# Fitting a minibinder to the strands of a monooxygenase

The surface this binder covers is a set of β-strands on an antibiotic biosynthesis monooxygenase from Methanobacterium. It offers hydrophobic side chains bordered by polar ones, and leads into the target's C-terminal tail.

The target sequence: MTFVLVIHRVEDYTKWKPVYDEDGATRKAKGSKGASVLRNTKDPNHLVVITEWENLEKAKDFTESDDLKNTMLKAGVVGKPAVFYLEEIEKTPY

The starting binder, a helical miniprotein of 92 residues: SARRNEEAKNRFLVVFADLHDKVANGQMNDELHAETVRELLRIAGQMSVPAARQLYLMVRSIVRQMPPELQGWHERLLRAFDRALERAEAAQ

Structure prediction before any mutation:
Amino acid sequence: MTFVLVIHRVEDYTKWKPVYDEDGATRKAKGSKGASVLRNTKDPNHLVVITEWENLEKAKDFTESDDLKNTMLKAGVVGKPAVFYLEEIEKTPY
Amino acid sequence: SARRNEEAKNRFLVVFADLHDKVANGQMNDELHAETVRELLRIAGQMSVPAARQLYLMVRSIVRQMPPELQGWHERLLRAFDRALERAEAAQ
């Protein structure tokens, strides 16, 4: 029910993806329920990543961690990512 | 359909992310902003009206989490989006 939306640019998506995938087990262990990776079709190194979490506390613990900062550097994330926290309040049938 | 709404939402968020990148880097101007807003509202128009209202609320929540100095351009988007939604809702 808690989502984290991350907007960032990477040096090279093909180098970022393996590092992101490798970190998946860590995200799952820390409470992630899955993710969507969106890619700008006009700028393939500009990404929006939306991760779902068990709760806000676990989302913040992972997202604001030094471990994630180090993983992002390893993955070639450029500059400071934009990070936003969202709660699903309602799902409409349409 | 739920799939159509989800696909449009994803396209919207990618274009919004590009807009935000330009705002954050000081690269936004009136003409580019107006062009981008038109594209964003065109994408939102492919969604059902209730789904588009939910997307508006999500974007508003995102904008409110930004540093205040970055919010101005995005508030212009939100006003345009809200006006478009009000017209669509009134036509229901």

The structures and binding effects described here are computed predictions, not experimental findings. Each design mutates the parent, meaning the best binder so far, and its mutations carry forward only if it becomes the new parent.

## Helix 1 across the strands

Binder Leu13 rests against target Leu5. Does L13K gain affinity? No, predicted affinity falls sharply. No reliable pose emerges, plausibly because lysine brings a charge into a hydrophobic contact.

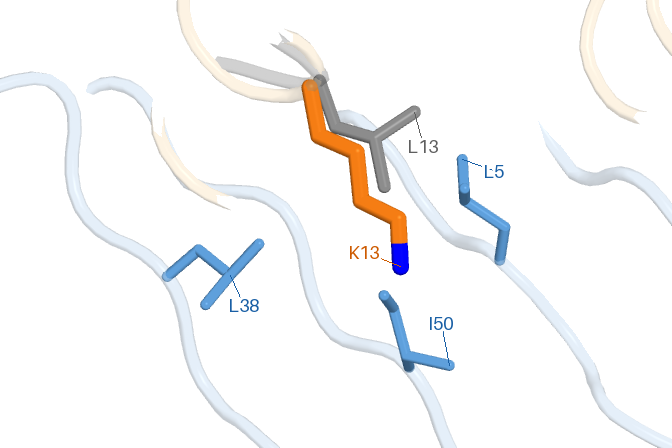
L13K, overlaid on the parent's pose near target Leu5, Leu38 and Ile50, with the old side chain gray, the new one orange and target residues blue. Here and below, any dashes link polar atoms that lie close in one sampled model; the text follows the consensus of the predictions, so the two can differ.

Binder Asp18 only grazes target Asn40 and His46. Does D18E compromise binding? No, it strengthens predicted binding, and this becomes the parent. Glu18 hydrogen-bonds to Asn40, probably thanks to its extra methylene, although binder Val14 loses contact with target Arg39.

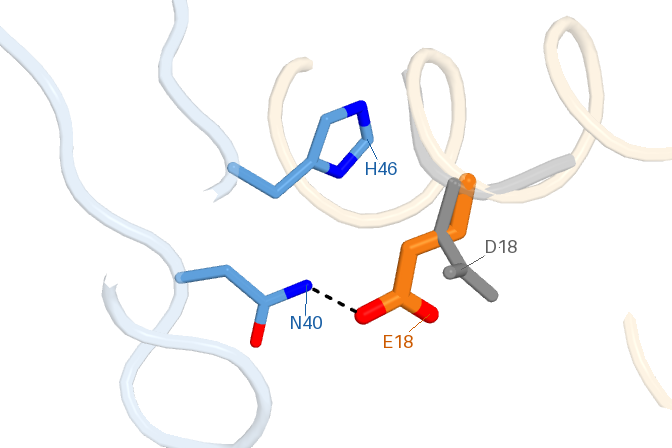
D18E beside target Asn40 and His46.

Binder Asn10 touches target Leu38, while binder Asp21 forms a salt bridge with target Arg9 and leans on His46. How does N10D with D21E bind? Far more weakly than the parent, the model predicts. The pose is uncertain, and this design alone cannot apportion blame.

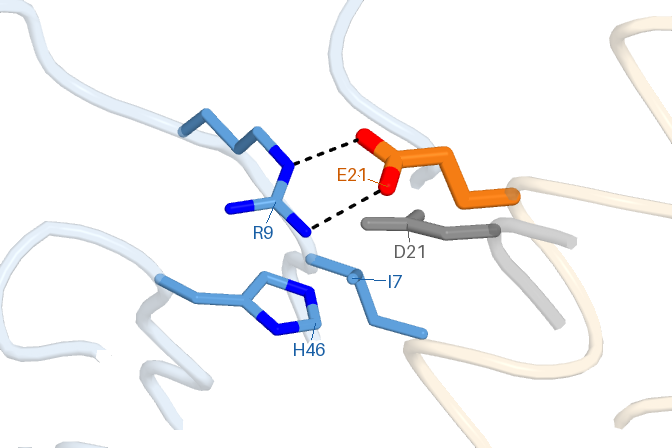
D21E near target Ile7, Arg9 and His46.

Binder Ala17 sits on target Ile7, and Ile62, in binder helix 3, meets target Phe84 and Leu86. Following A17N and I62M, how does binding compare? It is predicted to be far worse, with no dependable pose. Asparagine may be too large and polar, or flexible methionine may fit poorly.

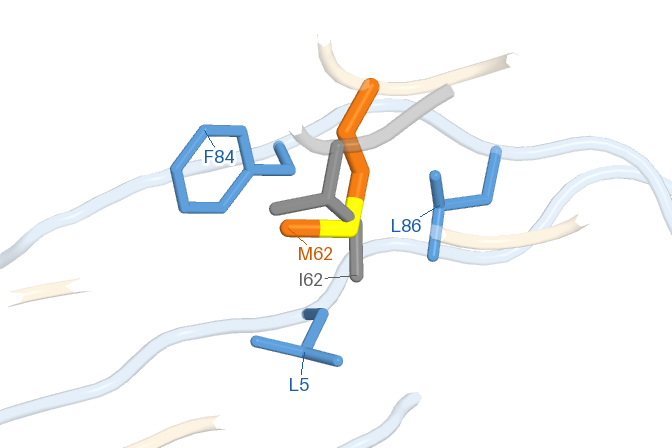
I62M near target Leu5, Phe84 and Leu86.

Is D21E alone, at the binder's contact with target Arg9 and His46, a gain in affinity? No, computed affinity drops steeply. The salt bridge survives but the His46 packing goes, suggesting that length matters as well as charge. This mutation could explain the earlier loss alongside N10D.

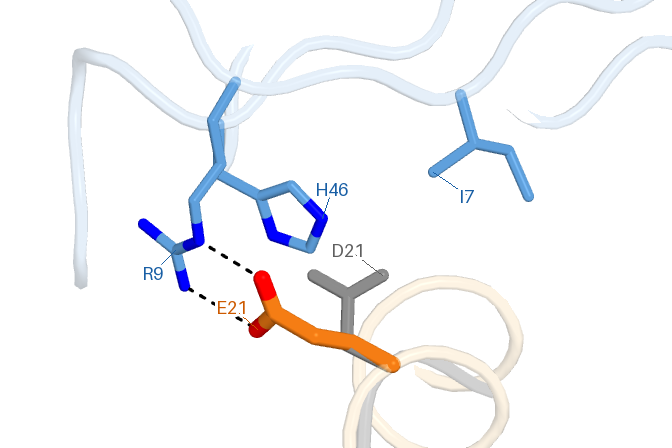
D21E with target Ile7, Arg9 and His46.

## The tail and the Phe84 patch

Binder Asn5 brushes target Tyr94, and binder Ser61 scarcely reaches target Tyr85 and Leu86. Do N5V and S61Q harm binding? No, modelled binding improves, and both carry forward. Val5 packs against Tyr94, while Gln61 lies on Leu86 and hydrogen-bonds to the backbone of target Glu87. Binder Ala2 also gains a backbone hydrogen bond with target Pro93. Either mutation, or both, may be responsible.

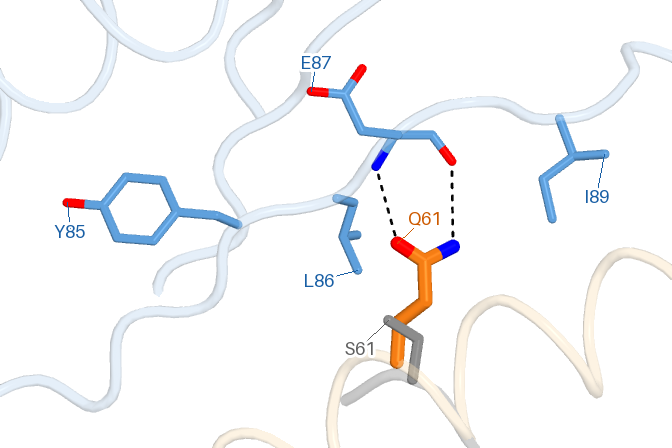
S61Q beside target Tyr85, Leu86 and Glu87.

Binder His20 hardly meets target Ile7, Ala82 and Phe84. How does the H20Y design bind? More tightly in the prediction, making it the new parent. Tyr20 packs against all three, and binder Asp21 regains contact with target His46. The larger ring probably covers this hydrophobic patch better.

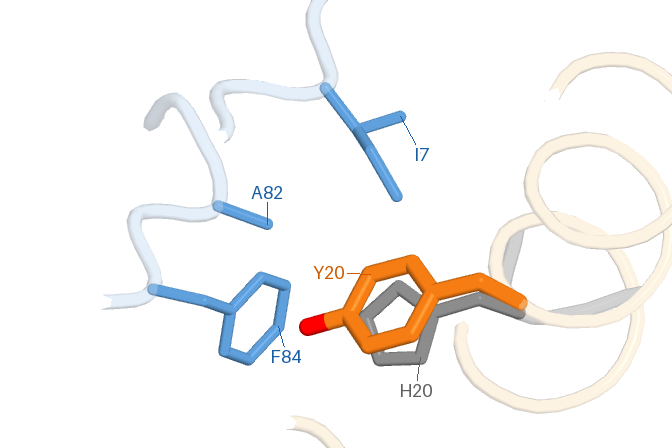
H20Y with target Ile7, Ala82 and Phe84.

Binder Val5 and Asn10 contact target Tyr94 and Leu38, respectively. After V5L and N10R, where does binding stand? It is predicted to be comparable. Both keep their partners, suggesting room for longer side chains, though binder Ala2 stops packing against target Pro93.

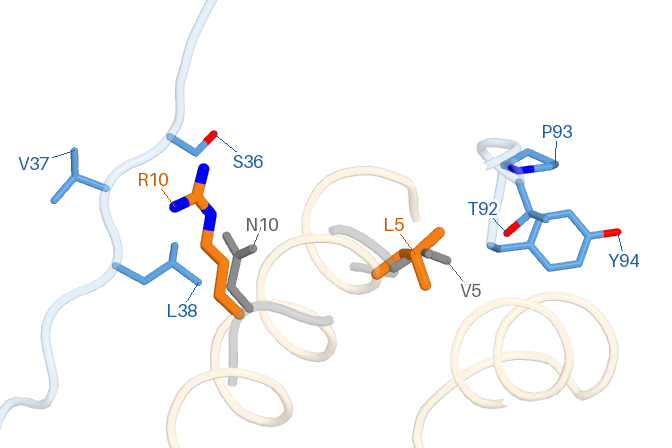
V5L and N10R near target Leu38, Pro93 and Tyr94.

Ser48, in a binder loop, touches target Tyr94 and hydrogen-bonds to its backbone. Binder Gln65 does likewise with target Tyr85 and also contacts Phe84. Do S48R and Q65W raise affinity? No, predicted affinity is much lower. Arg48 finds no stable partner, Trp65 keeps only the packing, and binder Ala2 and Leu13 lose packing too. The two missing hydrogen bonds are likely causes, though their effects cannot be separated.

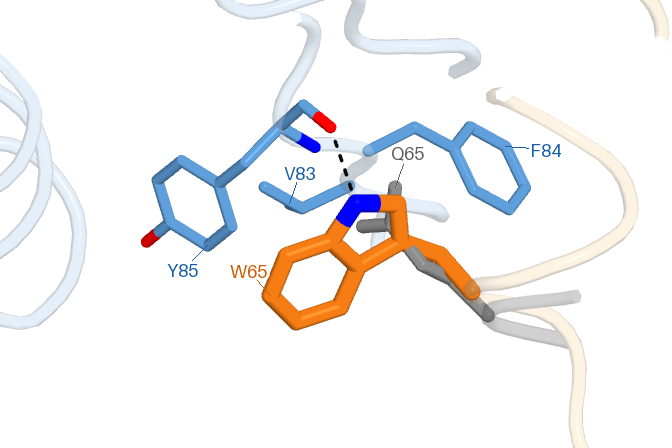
Q65W beside target Val83, Phe84 and Tyr85.

Binder Ile62 lies against target Phe84 and Leu86. Does I62L weaken binding? No, computed binding is intact. Leucine, similarly sized and equally oily, keeps both contacts.

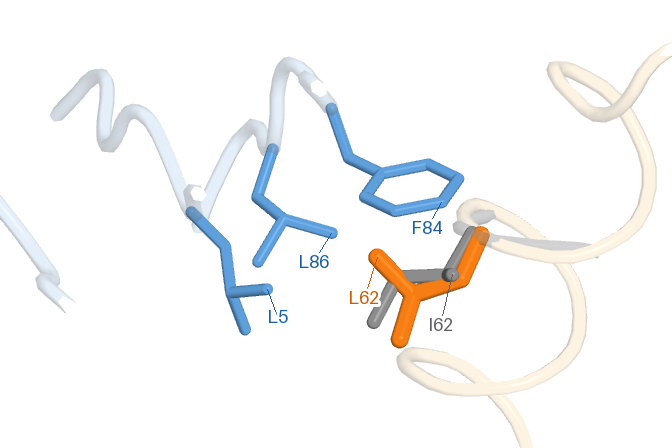
I62L with target Leu5, Phe84 and Leu86.

## Around Asn40 and Leu86 of the target

Binder Glu18 hydrogen-bonds to target Asn40. How well does the E18L design bind? More weakly than the parent, by prediction. Leucine merely skims target Asn40, Asp43 and His46, and its inability to make that bond probably explains the loss.

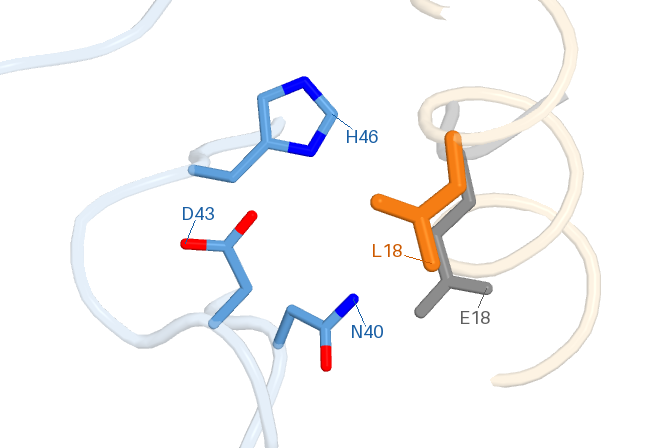
E18L near target Asn40, Asp43 and His46.

Binder Gln61 contacts target Leu86 and bonds to the Glu87 backbone. Following Q61Y, how does the binder fare? It is expected to bind worse. Tyrosine keeps the Leu86 contact but loses the bond, and binder Gln65 stops packing against target Tyr85. A ring apparently cannot replace the well-placed amide.

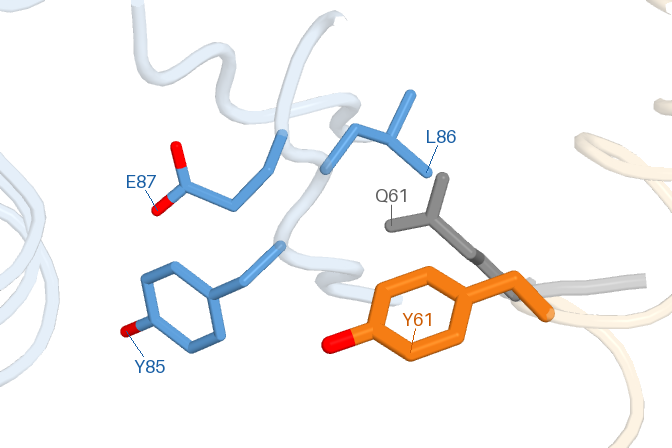
Q61Y beside target Tyr85, Leu86 and Glu87.

Binder Met58 rests on target Leu86 and Ile89. Does M58Y add affinity? No, predicted affinity is essentially unchanged. Tyrosine keeps both partners, reaches target Glu88 and hydrogen-bonds to the Ile89 backbone, while binder Gln54 and Leu57 gain contacts. These additions leave the flat result unexplained.

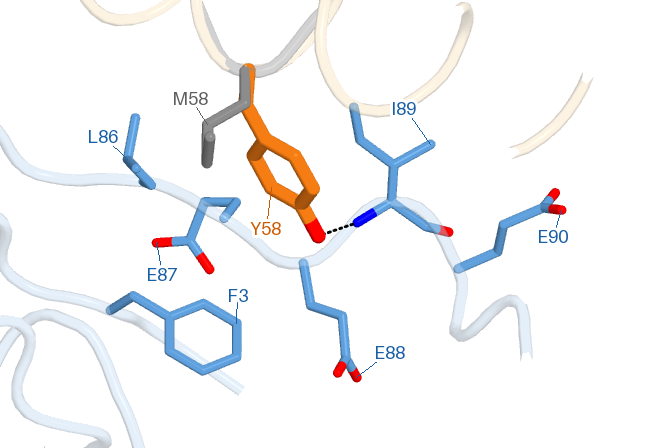
M58Y with target Leu86, Glu88 and Ile89.

## Along the binder's helices and N-terminus

Binder Ala2 touches target Pro93, and their backbones share a hydrogen bond. Does A2F compromise binding? No, it holds up in the model. The packing shifts to target Lys91 while the bond persists, so this side chain may matter little.

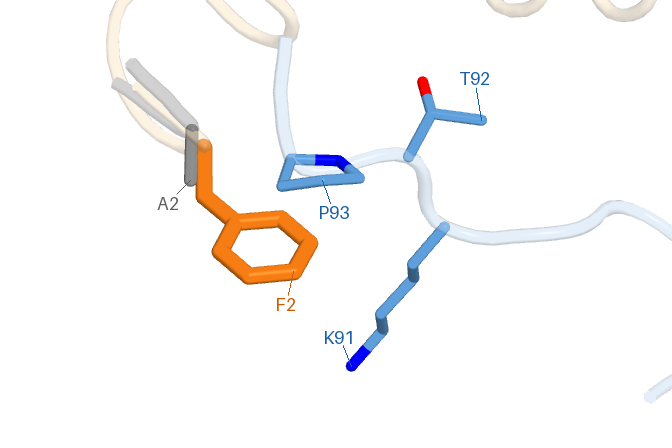
A2F near target Lys91, Thr92 and Pro93.

Binder Val5 meets target Tyr94, and binder Tyr20 covers target Ile7, Ala82 and Phe84. How does V5L with Y20F bind? About as the parent does, the model predicts. Those contacts remain, although binder Ala2 lets go of target Pro93. The Tyr20 hydroxyl appears dispensable.

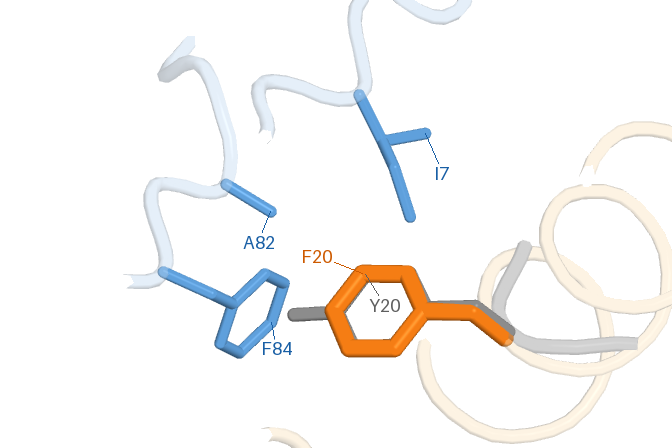
Y20F with target Ile7, Ala82 and Phe84.

Ala44, in binder helix 2, has no lasting contact with the target. After A44I, how does binding compare? Predicted binding is similar, presumably because isoleucine also stays clear of the interface.

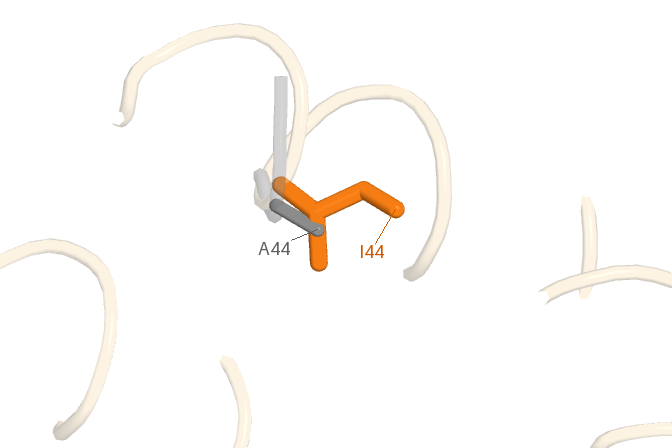
A44I, with no target residue close enough to draw.

Binder Ala51 grazes target Thr92 and Tyr94, while binder Gln65 contacts target Phe84 and Tyr85 and bonds to the latter's backbone. Do A51I and Q65S improve affinity? No, modelled affinity falls heavily. Ile51 gains packing against Tyr94, but Ser65 only brushes Phe84, and binder Ala2 and Leu13 lose contacts. Serine is probably too short, though neither mutation is tested alone.

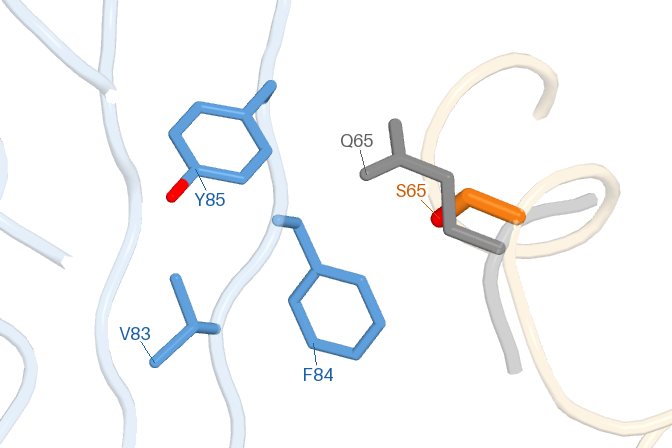
Q65S beside target Val83, Phe84 and Tyr85.

Binder Ser1 lightly touches target Pro93. Does S1P hurt binding? No, predicted binding is preserved. Proline only skims target Pro93 and Tyr94, so little seems to be at stake.

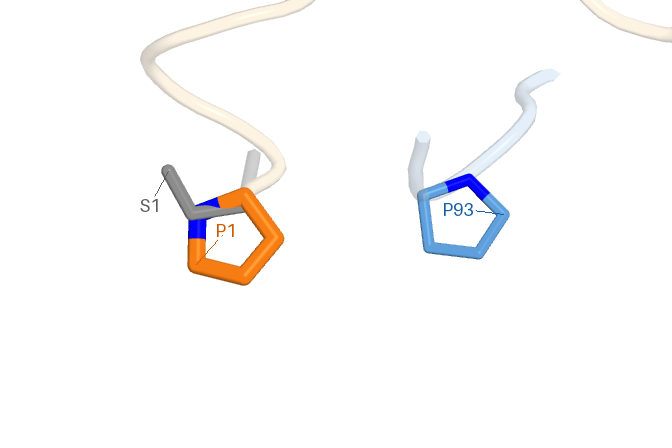
S1P near target Pro93.

Binder Asn10 leans on target Leu38. How does the N10S design bind? Much like the parent, in the prediction. Serine keeps the contact, suggesting that the amide is unnecessary.

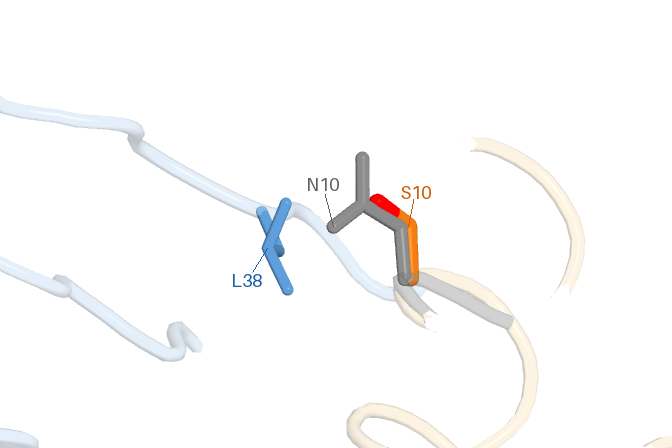
N10S beside target Leu38.

## The whole interface

The best design carries N5V, D18E, H20Y and S61Q. It is predicted to bind far better than the starting binder, with a confidently modelled interface.

Its sequence: SARRVEEAKNRFLVVFAELYDKVANGQMNDELHAETVRELLRIAGQMSVPAARQLYLMVRQIVRQMPPELQGWHERLLRAFDRALERAEAAQ

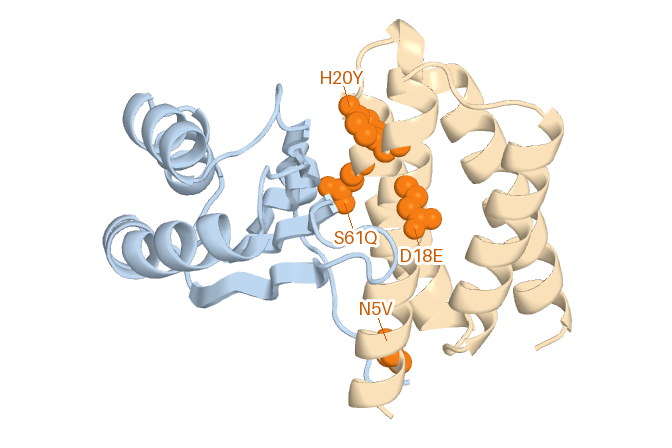
The final complex, with the target pale blue, the binder pale orange and side chains that differ from the start as orange spheres.

The predictions favor hydrophobic coverage of the target's strands: binder Leu13 against target Leu5 and Leu38, tyrosine or phenylalanine at binder position 20 over target Ile7, Ala82 and Phe84, and isoleucine or leucine at binder position 62 against target Phe84 and Leu86. Valine or leucine at binder position 5 suits Tyr94 in the target's tail.

Around that core, they favor polar side chains of matching reach: binder Glu18 for target Asn40, binder Asp21 for target Arg9, and binder Gln61 for the backbone of target Glu87. Binder Ala17, Ser48 and Gln65 also look worth keeping, although that evidence comes from paired mutations. Binder positions 1, 2, 10, 44 and 58 tolerate some change without predicted benefit.

The changes to avoid, by these predictions, are placing a charge like lysine's at binder position 13, lengthening Asp21, and trading the binder's hydrogen bonds for bulk.